Designing a nanobody against a DUF3850 domain-containing protein

Target, a DUF3850 domain-containing protein from a marine sediment metagenome: MNHELKTWPFYFDEVLLGLKPFEYRENDRGFQPGHTLRLREWNPDRKEYTGRNIHLLITKFWNSIPGLPENYCIMAIRFLRFWEDT

Starting nanobody, numbered sequentially along its chain: EVQLQASGGGLVQAGGSLRLSCAASRSISDDDFNGWYRQAPGKQRELVASIFGRDNLYYPDSVKGRFAISRDNAENTVYLQMNSLKPEDTAVYYCNTIDSDDNEFWGQGTQVTVSS

Computed backbone of the complex, before any changes:
Amino acid sequence: MNHELKTWPFYFDEVLLGLKPFEYRENDRGFQPGHTLRLREWNPDRKEYTGRNIHLLITKFWNSIPGLPENYCIMAIRFLRFWEDT
Amino acid sequence: EVQLQASGGGLVQAGGSLRLSCAASRSISDDDFNGWYRQAPGKQRELVASIFGRDNLYYPDSVKGRFAISRDNAENTVYLQMNSLKPEDTAVYYCNTIDSDDNEFWGQGTQVTVSS
Repeated sequence: MNHELKTWPFYFDEVLLGLKPFEYRENDRGFQPGHTLRLREWNPDRKEYTGRNIHLLITKFWNSIPGLPENYCIMAIRFLRFWEDT
Repeated sequence: EVQLQASGGGLVQAGGSLRLSCAASRSISDDDFNGWYRQAPGKQRELVASIFGRDNLYYPDSVKGRFAISRDNAENTVYLQMNSLKPEDTAVYYCNTIDSDDNEFWGQGTQVTVSS
């Protein structure tokens, strides 16, 4: 299953540069290991998508860590590819 | 539309090997993600192998060193070589493709049964 996620430029760049090998967010999509993510970069100042994208593989999943908000999860991610919309 | 057909399942003794095939109805490219997944009764579907491009391979620890995924773009087919099979590998195995336009397609499952 492939999930599309809105991602602010700072966090998008951290993933792209390999500095953020995880995703932390509400588990509103039923994320699981083996699912894929399409991160779509969203510019909050311009209120538009920038056209930059990252495809990721979820390799591990946690939802029961002390201090984690209810219905939130952490996902380990593996970089697959980067592309720009045409 | 991409149609995927998984085949090659069957009954095998522990320690044996099987090779699964996932034939695609269209060209497979290096920009595609291809994965093999399995689901045993009462369990969640889990990834057992994936390939992106030519050399971006991933295996979970439960199968690493025993399973090998490969892609033959000329034959439009993705393979899963399963060696040193164990009874806990018993499951229905599924293949998928995510193409360069971010469209996801799934094959029908093929049953693998490993007897002790």

Every structure and binding change described here is a computational prediction, and none has been measured.

1. Is it correct to say that F to L at position 33, N to G at 56 and E to Y at 104 together outperform the parent, the best design so far? Binder F33 (CDR1) rests on target T36, L57 and L80. Binder N56 (CDR2) hydrogen-bonds to target R78 and the F79 backbone, and binder E104 (CDR3) to the target's M1 and N2 backbone. Result: Incorrect; the variant is predicted to underperform and is dropped. It finds no reliable pose. Lost hydrogen bonds may contribute, but no single substitution can be blamed.

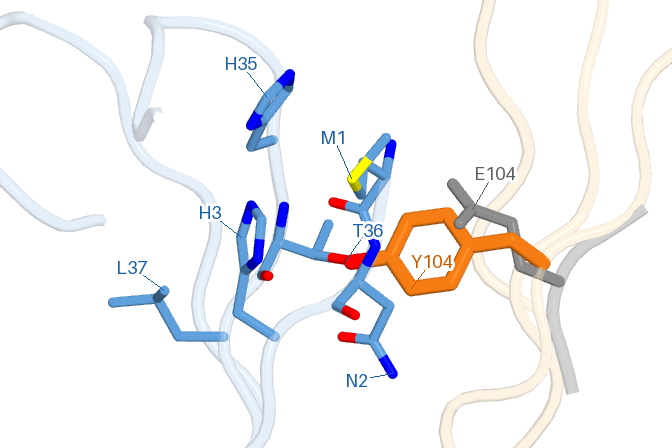
E to Y at position 104 near target M1, N2 and T36, overlaid on the parent's pose, with the old side chain gray, the new one orange and target residues blue. Here and below, any dashes link polar atoms that lie close in one sampled model; the text goes by what most predictions agree on, which may be fewer bonds.

2. What's the verdict on L to G at position 57? Binder L57, in CDR2, hydrogen-bonds to target R78 through its backbone. Result: Unfavourable, with weaker predicted binding, so the parent stays. The variant's placement is uncertain. Glycine could make the same backbone bond, so its flexibility may be unsettling the loop.

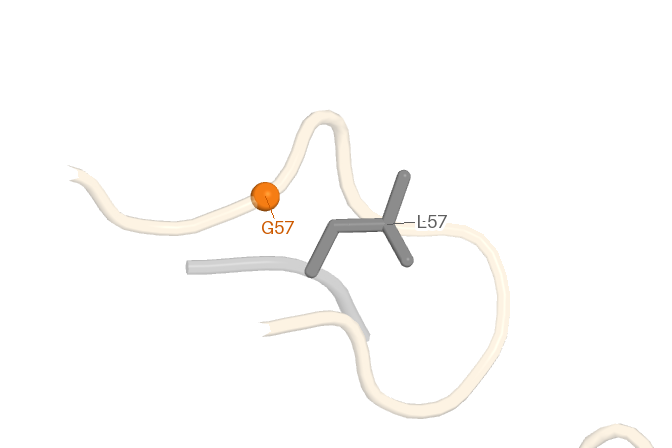
L to G at position 57, with no target residue close enough to be drawn.

3. Is the combination of N to I at position 56, Y to D at 58 and I to A at 98 an upgrade? Binder N56 bonds to target R78 and F79, binder Y58 (CDR2) lies against target L57, T59 and R78, and binder I98 (CDR3) meets target N2, T36 and H55. Result: No, a predicted downgrade, and it is discarded. No dependable pose emerges. Isoleucine cannot make asparagine's side-chain bonds, and the other replacements offer less nonpolar surface; any of these could matter.

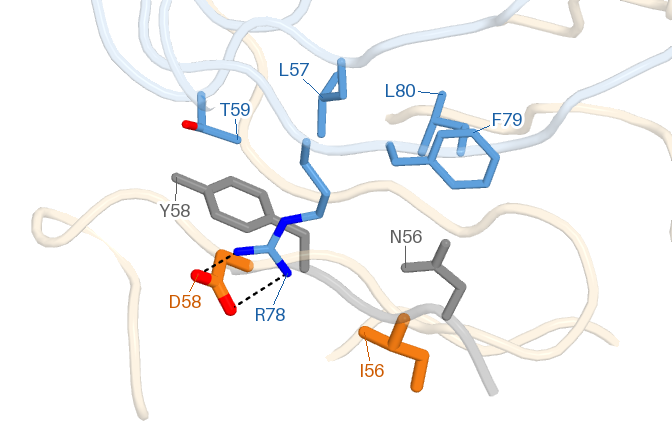
Y to D at position 58 and N to I at 56, beside target L57, T59, R78 and F79.

4. Does the variant with F to L at position 33, Y to R at 58 and E to D at 104 outperform the parent? Binder F33 and Y58 both touch target L57, while binder E104 holds the target's N-terminus. Result: No, it is predicted to underperform, leaving the parent in place. The binding mode is unresolved. Arginine would bring a positive charge near target R78, and aspartate has less reach than glutamate, though neither effect is isolated.

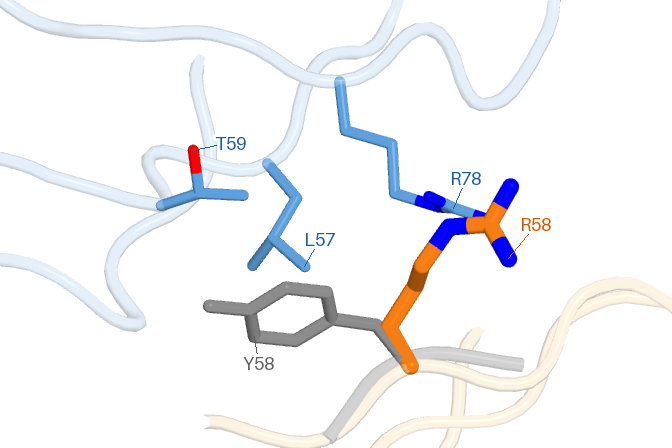
Y to R at position 58, overlaid on the parent's pose near target L57, T59 and R78.

5. What's the verdict on F to L at position 33, F to L at 52 and D to T at 102? Binder F33 covers target T36, L57 and L80, and binder F52 (CDR2) meets target L80 and R81. Binder D102 (CDR3) hydrogen-bonds to target N2 and forms a salt bridge with R38. Result: Favourable: predicted binding improves, and this becomes the parent. Both new leucines touch only target L80. Binder T102 keeps the N2 bond and lies against target R38, H55 and W83. Binder N56 loses its bond to target F79, and binder I98 its contact with N2. The broader packing at 102 may outweigh these losses, but the three substitutions share the credit.

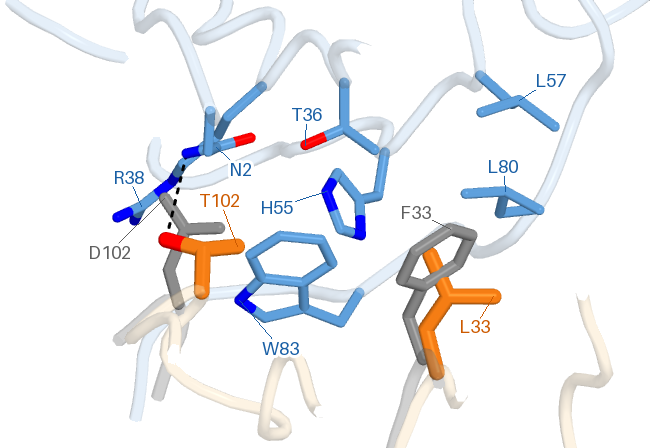
D to T at position 102 and F to L at 33, with target N2, R38, H55, L80 and W83.

6. Is S to A at position 50 an upgrade? Binder S50, in CDR2, only grazes target L57. Result: No, a downgrade in predicted binding, so serine stays. Alanine makes no lasting contact with the target, and so small a change in contacts does not explain the loss.

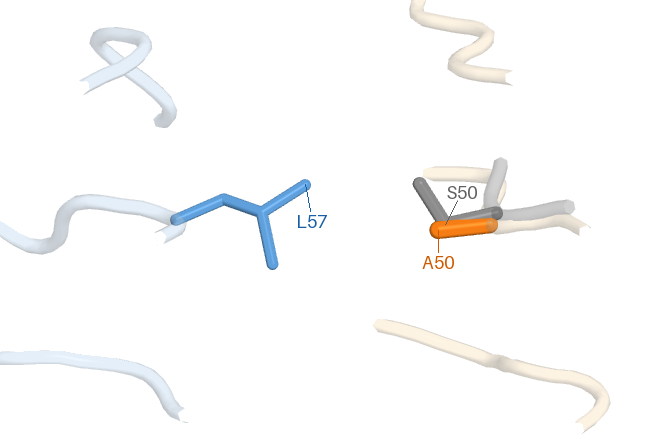
S to A at position 50, near target L57.

7. Is it correct to say that T to D at position 102 outperforms the parent? Binder T102 bonds to target N2 and nestles against R38, H55 and W83. Result: Incorrect; it is predicted to underperform by a wide margin, and threonine is kept. The model cannot place this variant reliably. With leucines at 33 and 52, an uncharged side chain seems to suit this partly aromatic patch better, even though aspartate formed a salt bridge in the starting design.

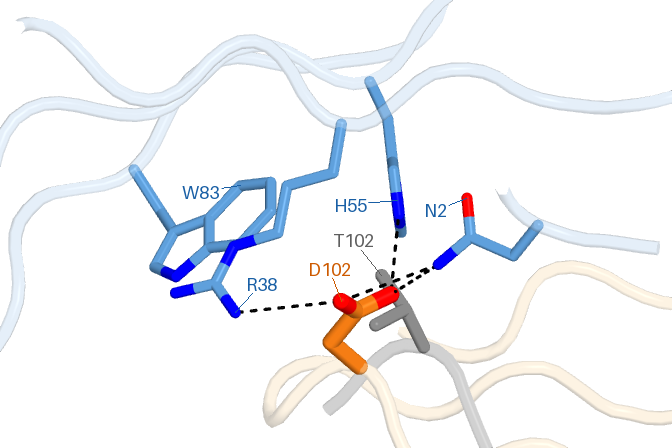
T to D at position 102, among target N2, R38, H55 and W83.

8. What's the verdict on L to Y at position 33? Binder L33 reaches only target L80. Result: Favourable, with stronger predicted binding, and Y33 is carried forward. Tyrosine spans target T36, L57 and L80. Binder D31 gains contact with target R81, and binder N56 recovers its bond to the F79 backbone. The larger side chain probably covers these strands more fully and helps seat the neighbouring loops.

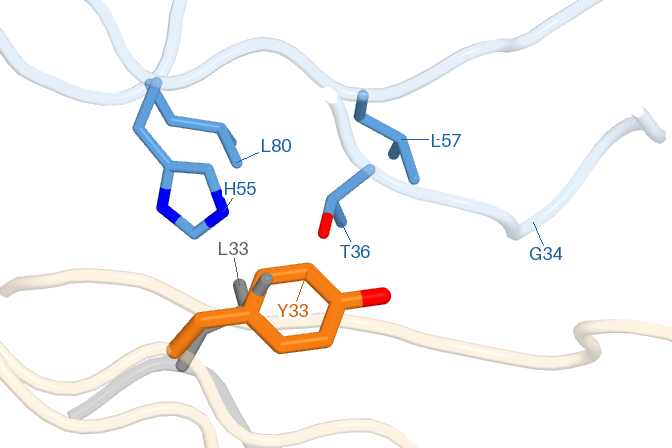
L to Y at position 33, with target G34, T36, H55, L57 and L80.

9. Is Y to F at position 33 an upgrade? Binder Y33 lies across target T36, L57 and L80, and the substitution removes only its hydroxyl. Result: No, a large predicted downgrade, so tyrosine remains. The pose becomes uncertain, suggesting that a ring alone is not enough in this parent. The contacts do not say why: the hydroxyl shows no hydrogen bond to the target, and phenylalanine made the same contacts in the starting design.

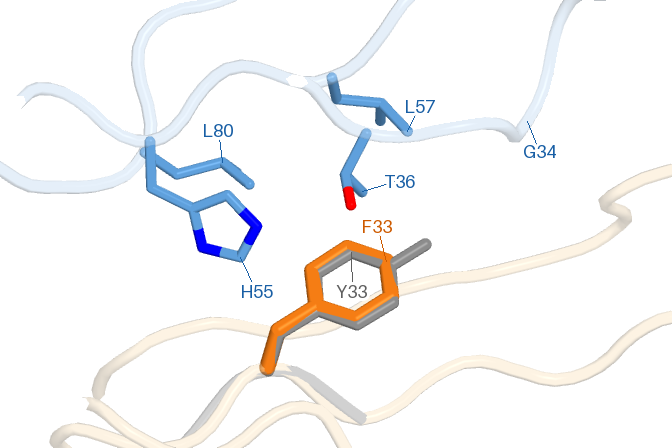
Y to F at position 33, overlaid on the parent's pose near target T36, L57 and L80.

10. Does T to M at position 102 outperform the parent? In this parent, binder T102 touches target R38, H55 and W83 but no longer bonds to N2. Result: Yes, it is predicted to bind better and becomes the new parent. Methionine keeps the same neighbours, while binder Y33 gains target H55 and binder L52 gains target R81. A long, flexible, nonpolar side chain plausibly fits more closely against the rings and the arginine's hydrocarbon stem.

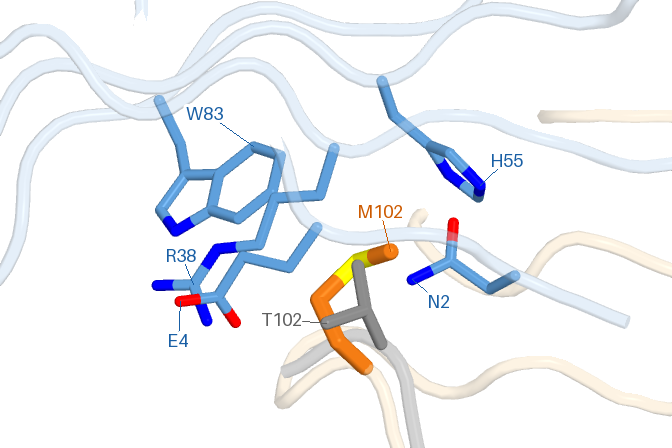
T to M at position 102, with target N2, R38, H55 and W83.

11. What's the verdict on D to N at position 31? Binder D31, in CDR1, leans on target R81. Result: Neutral. Predicted binding is essentially unchanged, and the parent keeps D31. Asparagine preserves the contact and adds a backbone hydrogen bond to R81. The negative charge appears dispensable, and the extra bond brings no clear gain.

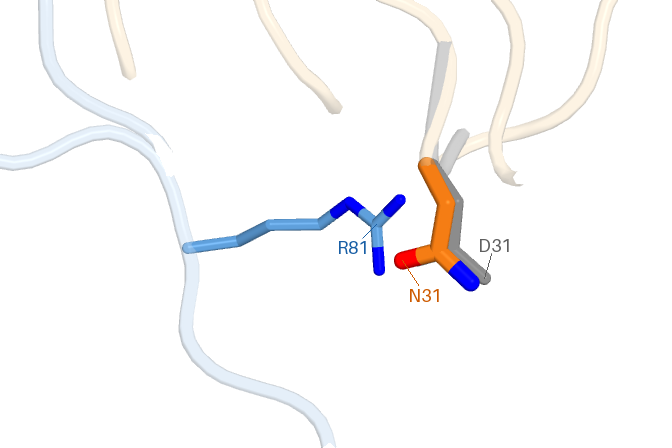
D to N at position 31, beside target R81.

12. Is D to Q at position 31 an upgrade? This puts a longer, neutral side chain where binder D31 meets target R81. Result: No, more of a predicted sidegrade, so the parent stands. Glutamine still touches R81, although binder L52 loses its own contact with that residue. The position seems to accept several polar side chains.

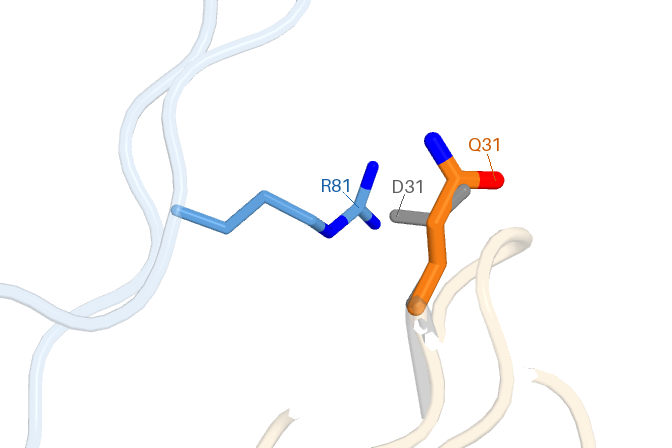
D to Q at position 31, beside target R81.

13. Is it correct to say that S to F at position 100 outperforms the parent? Binder S100, in CDR3, hydrogen-bonds through its backbone to target R81. Result: Incorrect; it is predicted to fall far short and is not kept. Phenylalanine retains the bond and presses against target R81 and W83, but binder D31 loses touch with R81. The bulky ring may crowd this edge of the interface, so added contact need not mean a better fit.

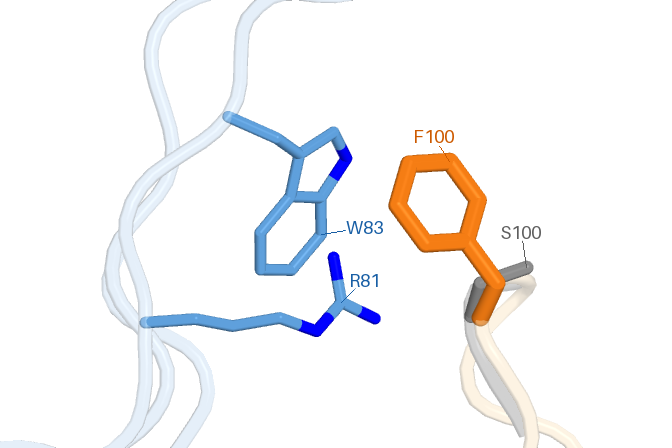
S to F at position 100, with target R81 and W83.

14. What's the verdict on D to Y at position 31, S to V at 50 and L to I at 57? Binder D31 touches target R81, binder S50 brushes target L57, and the backbone of binder L57 bonds to target R78. Result: Unfavourable, with much weaker predicted binding; the parent is retained. The pose shifts. Binder V50 meets target G34, while binder Y31 and I57 make no sustained contact. Binder Y33 leaves target H55, L57 and L80 and bonds to the M1 and G34 backbones, and binder Y37 also bonds to M1. These bonds apparently cannot replace the lost packing, and which substitution drives the shift is unclear.

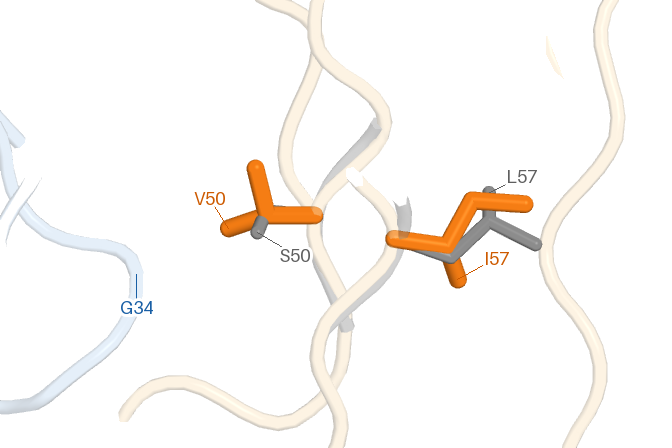
S to V at position 50 and L to I at 57 with target G34, the old binder overlaid on the new pose.

15. Is the combination of Y to F at position 33, S to E at 100 and M to G at 102 an upgrade? Binder Y33 covers target T36, H55, L57 and L80, binder S100 bonds to target R81, and binder M102 rests on target R38, H55 and W83. Result: No, a steep predicted downgrade, and it is set aside. No convincing pose forms. Phenylalanine at 33 has already fared badly alone, and glycine removes the side-chain packing at 102, so glutamate's role cannot be judged.

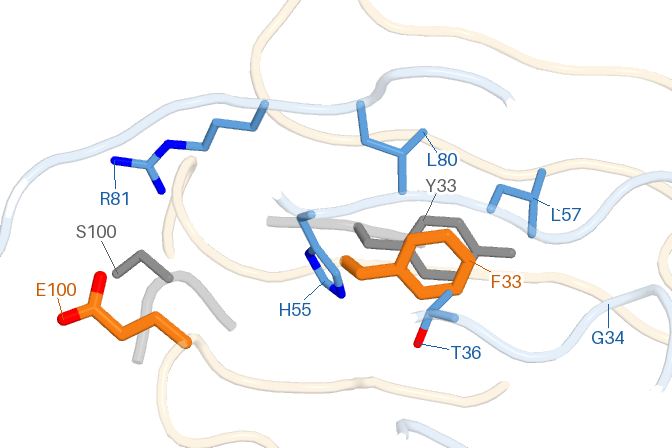
Y to F at position 33 and S to E at 100, near target T36, H55, L57, L80 and R81.

16. Does Y to I at position 33 outperform the parent? Binder Y33 stretches over target T36, H55, L57 and L80. Result: No, it is predicted to underperform heavily, so Y33 stays. The variant has no well-defined pose. Isoleucine is shorter and branched, and probably cannot match tyrosine's reach; being hydrophobic does not seem sufficient.

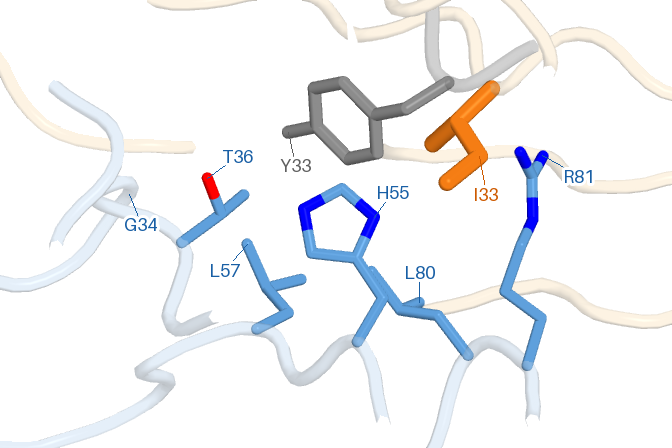
Y to I at position 33, with target T36, H55, L57 and L80.

17. What's the verdict on Y to R at position 33, L to F at 57 and S to T at 100? Binder Y33 sits on target T36, H55, L57 and L80, while the backbones of binder L57 and S100 bond to target R78 and R81, respectively. Result: Unfavourable, with far weaker predicted binding, and the parent stands. Its placement on the target is unreliable. A charge on the largely nonpolar patch under position 33 is a plausible cause, though the other substitutions may contribute.

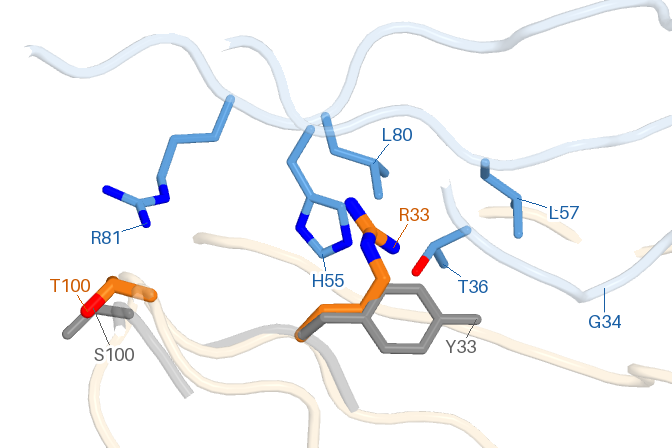
Y to R at position 33 and S to T at 100, overlaid on the parent's pose near target T36, L57, L80 and R81.

The best design is variant 10, which differs from the start by F to Y at position 33, F to L at 52 and D to M at 102. It has a confidently modelled interface and is predicted to bind far better than the starting nanobody.

Its sequence: EVQLQASGGGLVQAGGSLRLSCAASRSISDDDYNGWYRQAPGKQRELVASILGRDNLYYPDSVKGRFAISRDNAENTVYLQMNSLKPEDTAVYYCNTIDSDMNEFWGQGTQVTVSS

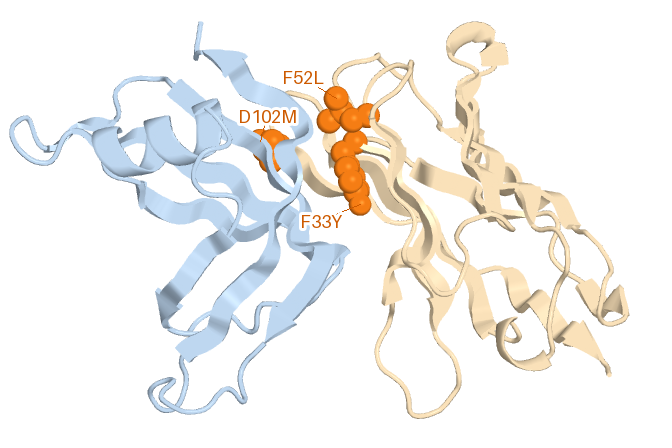
The final complex, with the target pale blue, the binder pale orange and side chains that differ from the start as orange spheres.

What does this target want from a binder? The predictions favour covering its exposed strands with tyrosine at binder position 33, across target T36, H55, L57 and L80, and with an uncharged side chain at 102, best of all methionine, against target R38, H55 and W83. Binder L52 meets target L80 and R81, though its benefit is never tested alone.

Around these, the favoured design keeps hydrogen bonds from binder N56 and the L57 backbone to the target's R78 and F79 strand, from the binder S100 backbone to target R81, and from binder E104 to the target's N-terminus. Binder Y58 and I98 supply further packing, as do framework residues Y37 and L47 near target G34. Positions 56, 58, 98 and 104 change only in combinations, so their individual needs are less certain. Position 31 accepts aspartate, asparagine or glutamine.

The predictions argue against replacing binder Y33, even with phenylalanine, and against aspartate at 102, a bulky ring at 100, glycine at 57 or alanine at 50.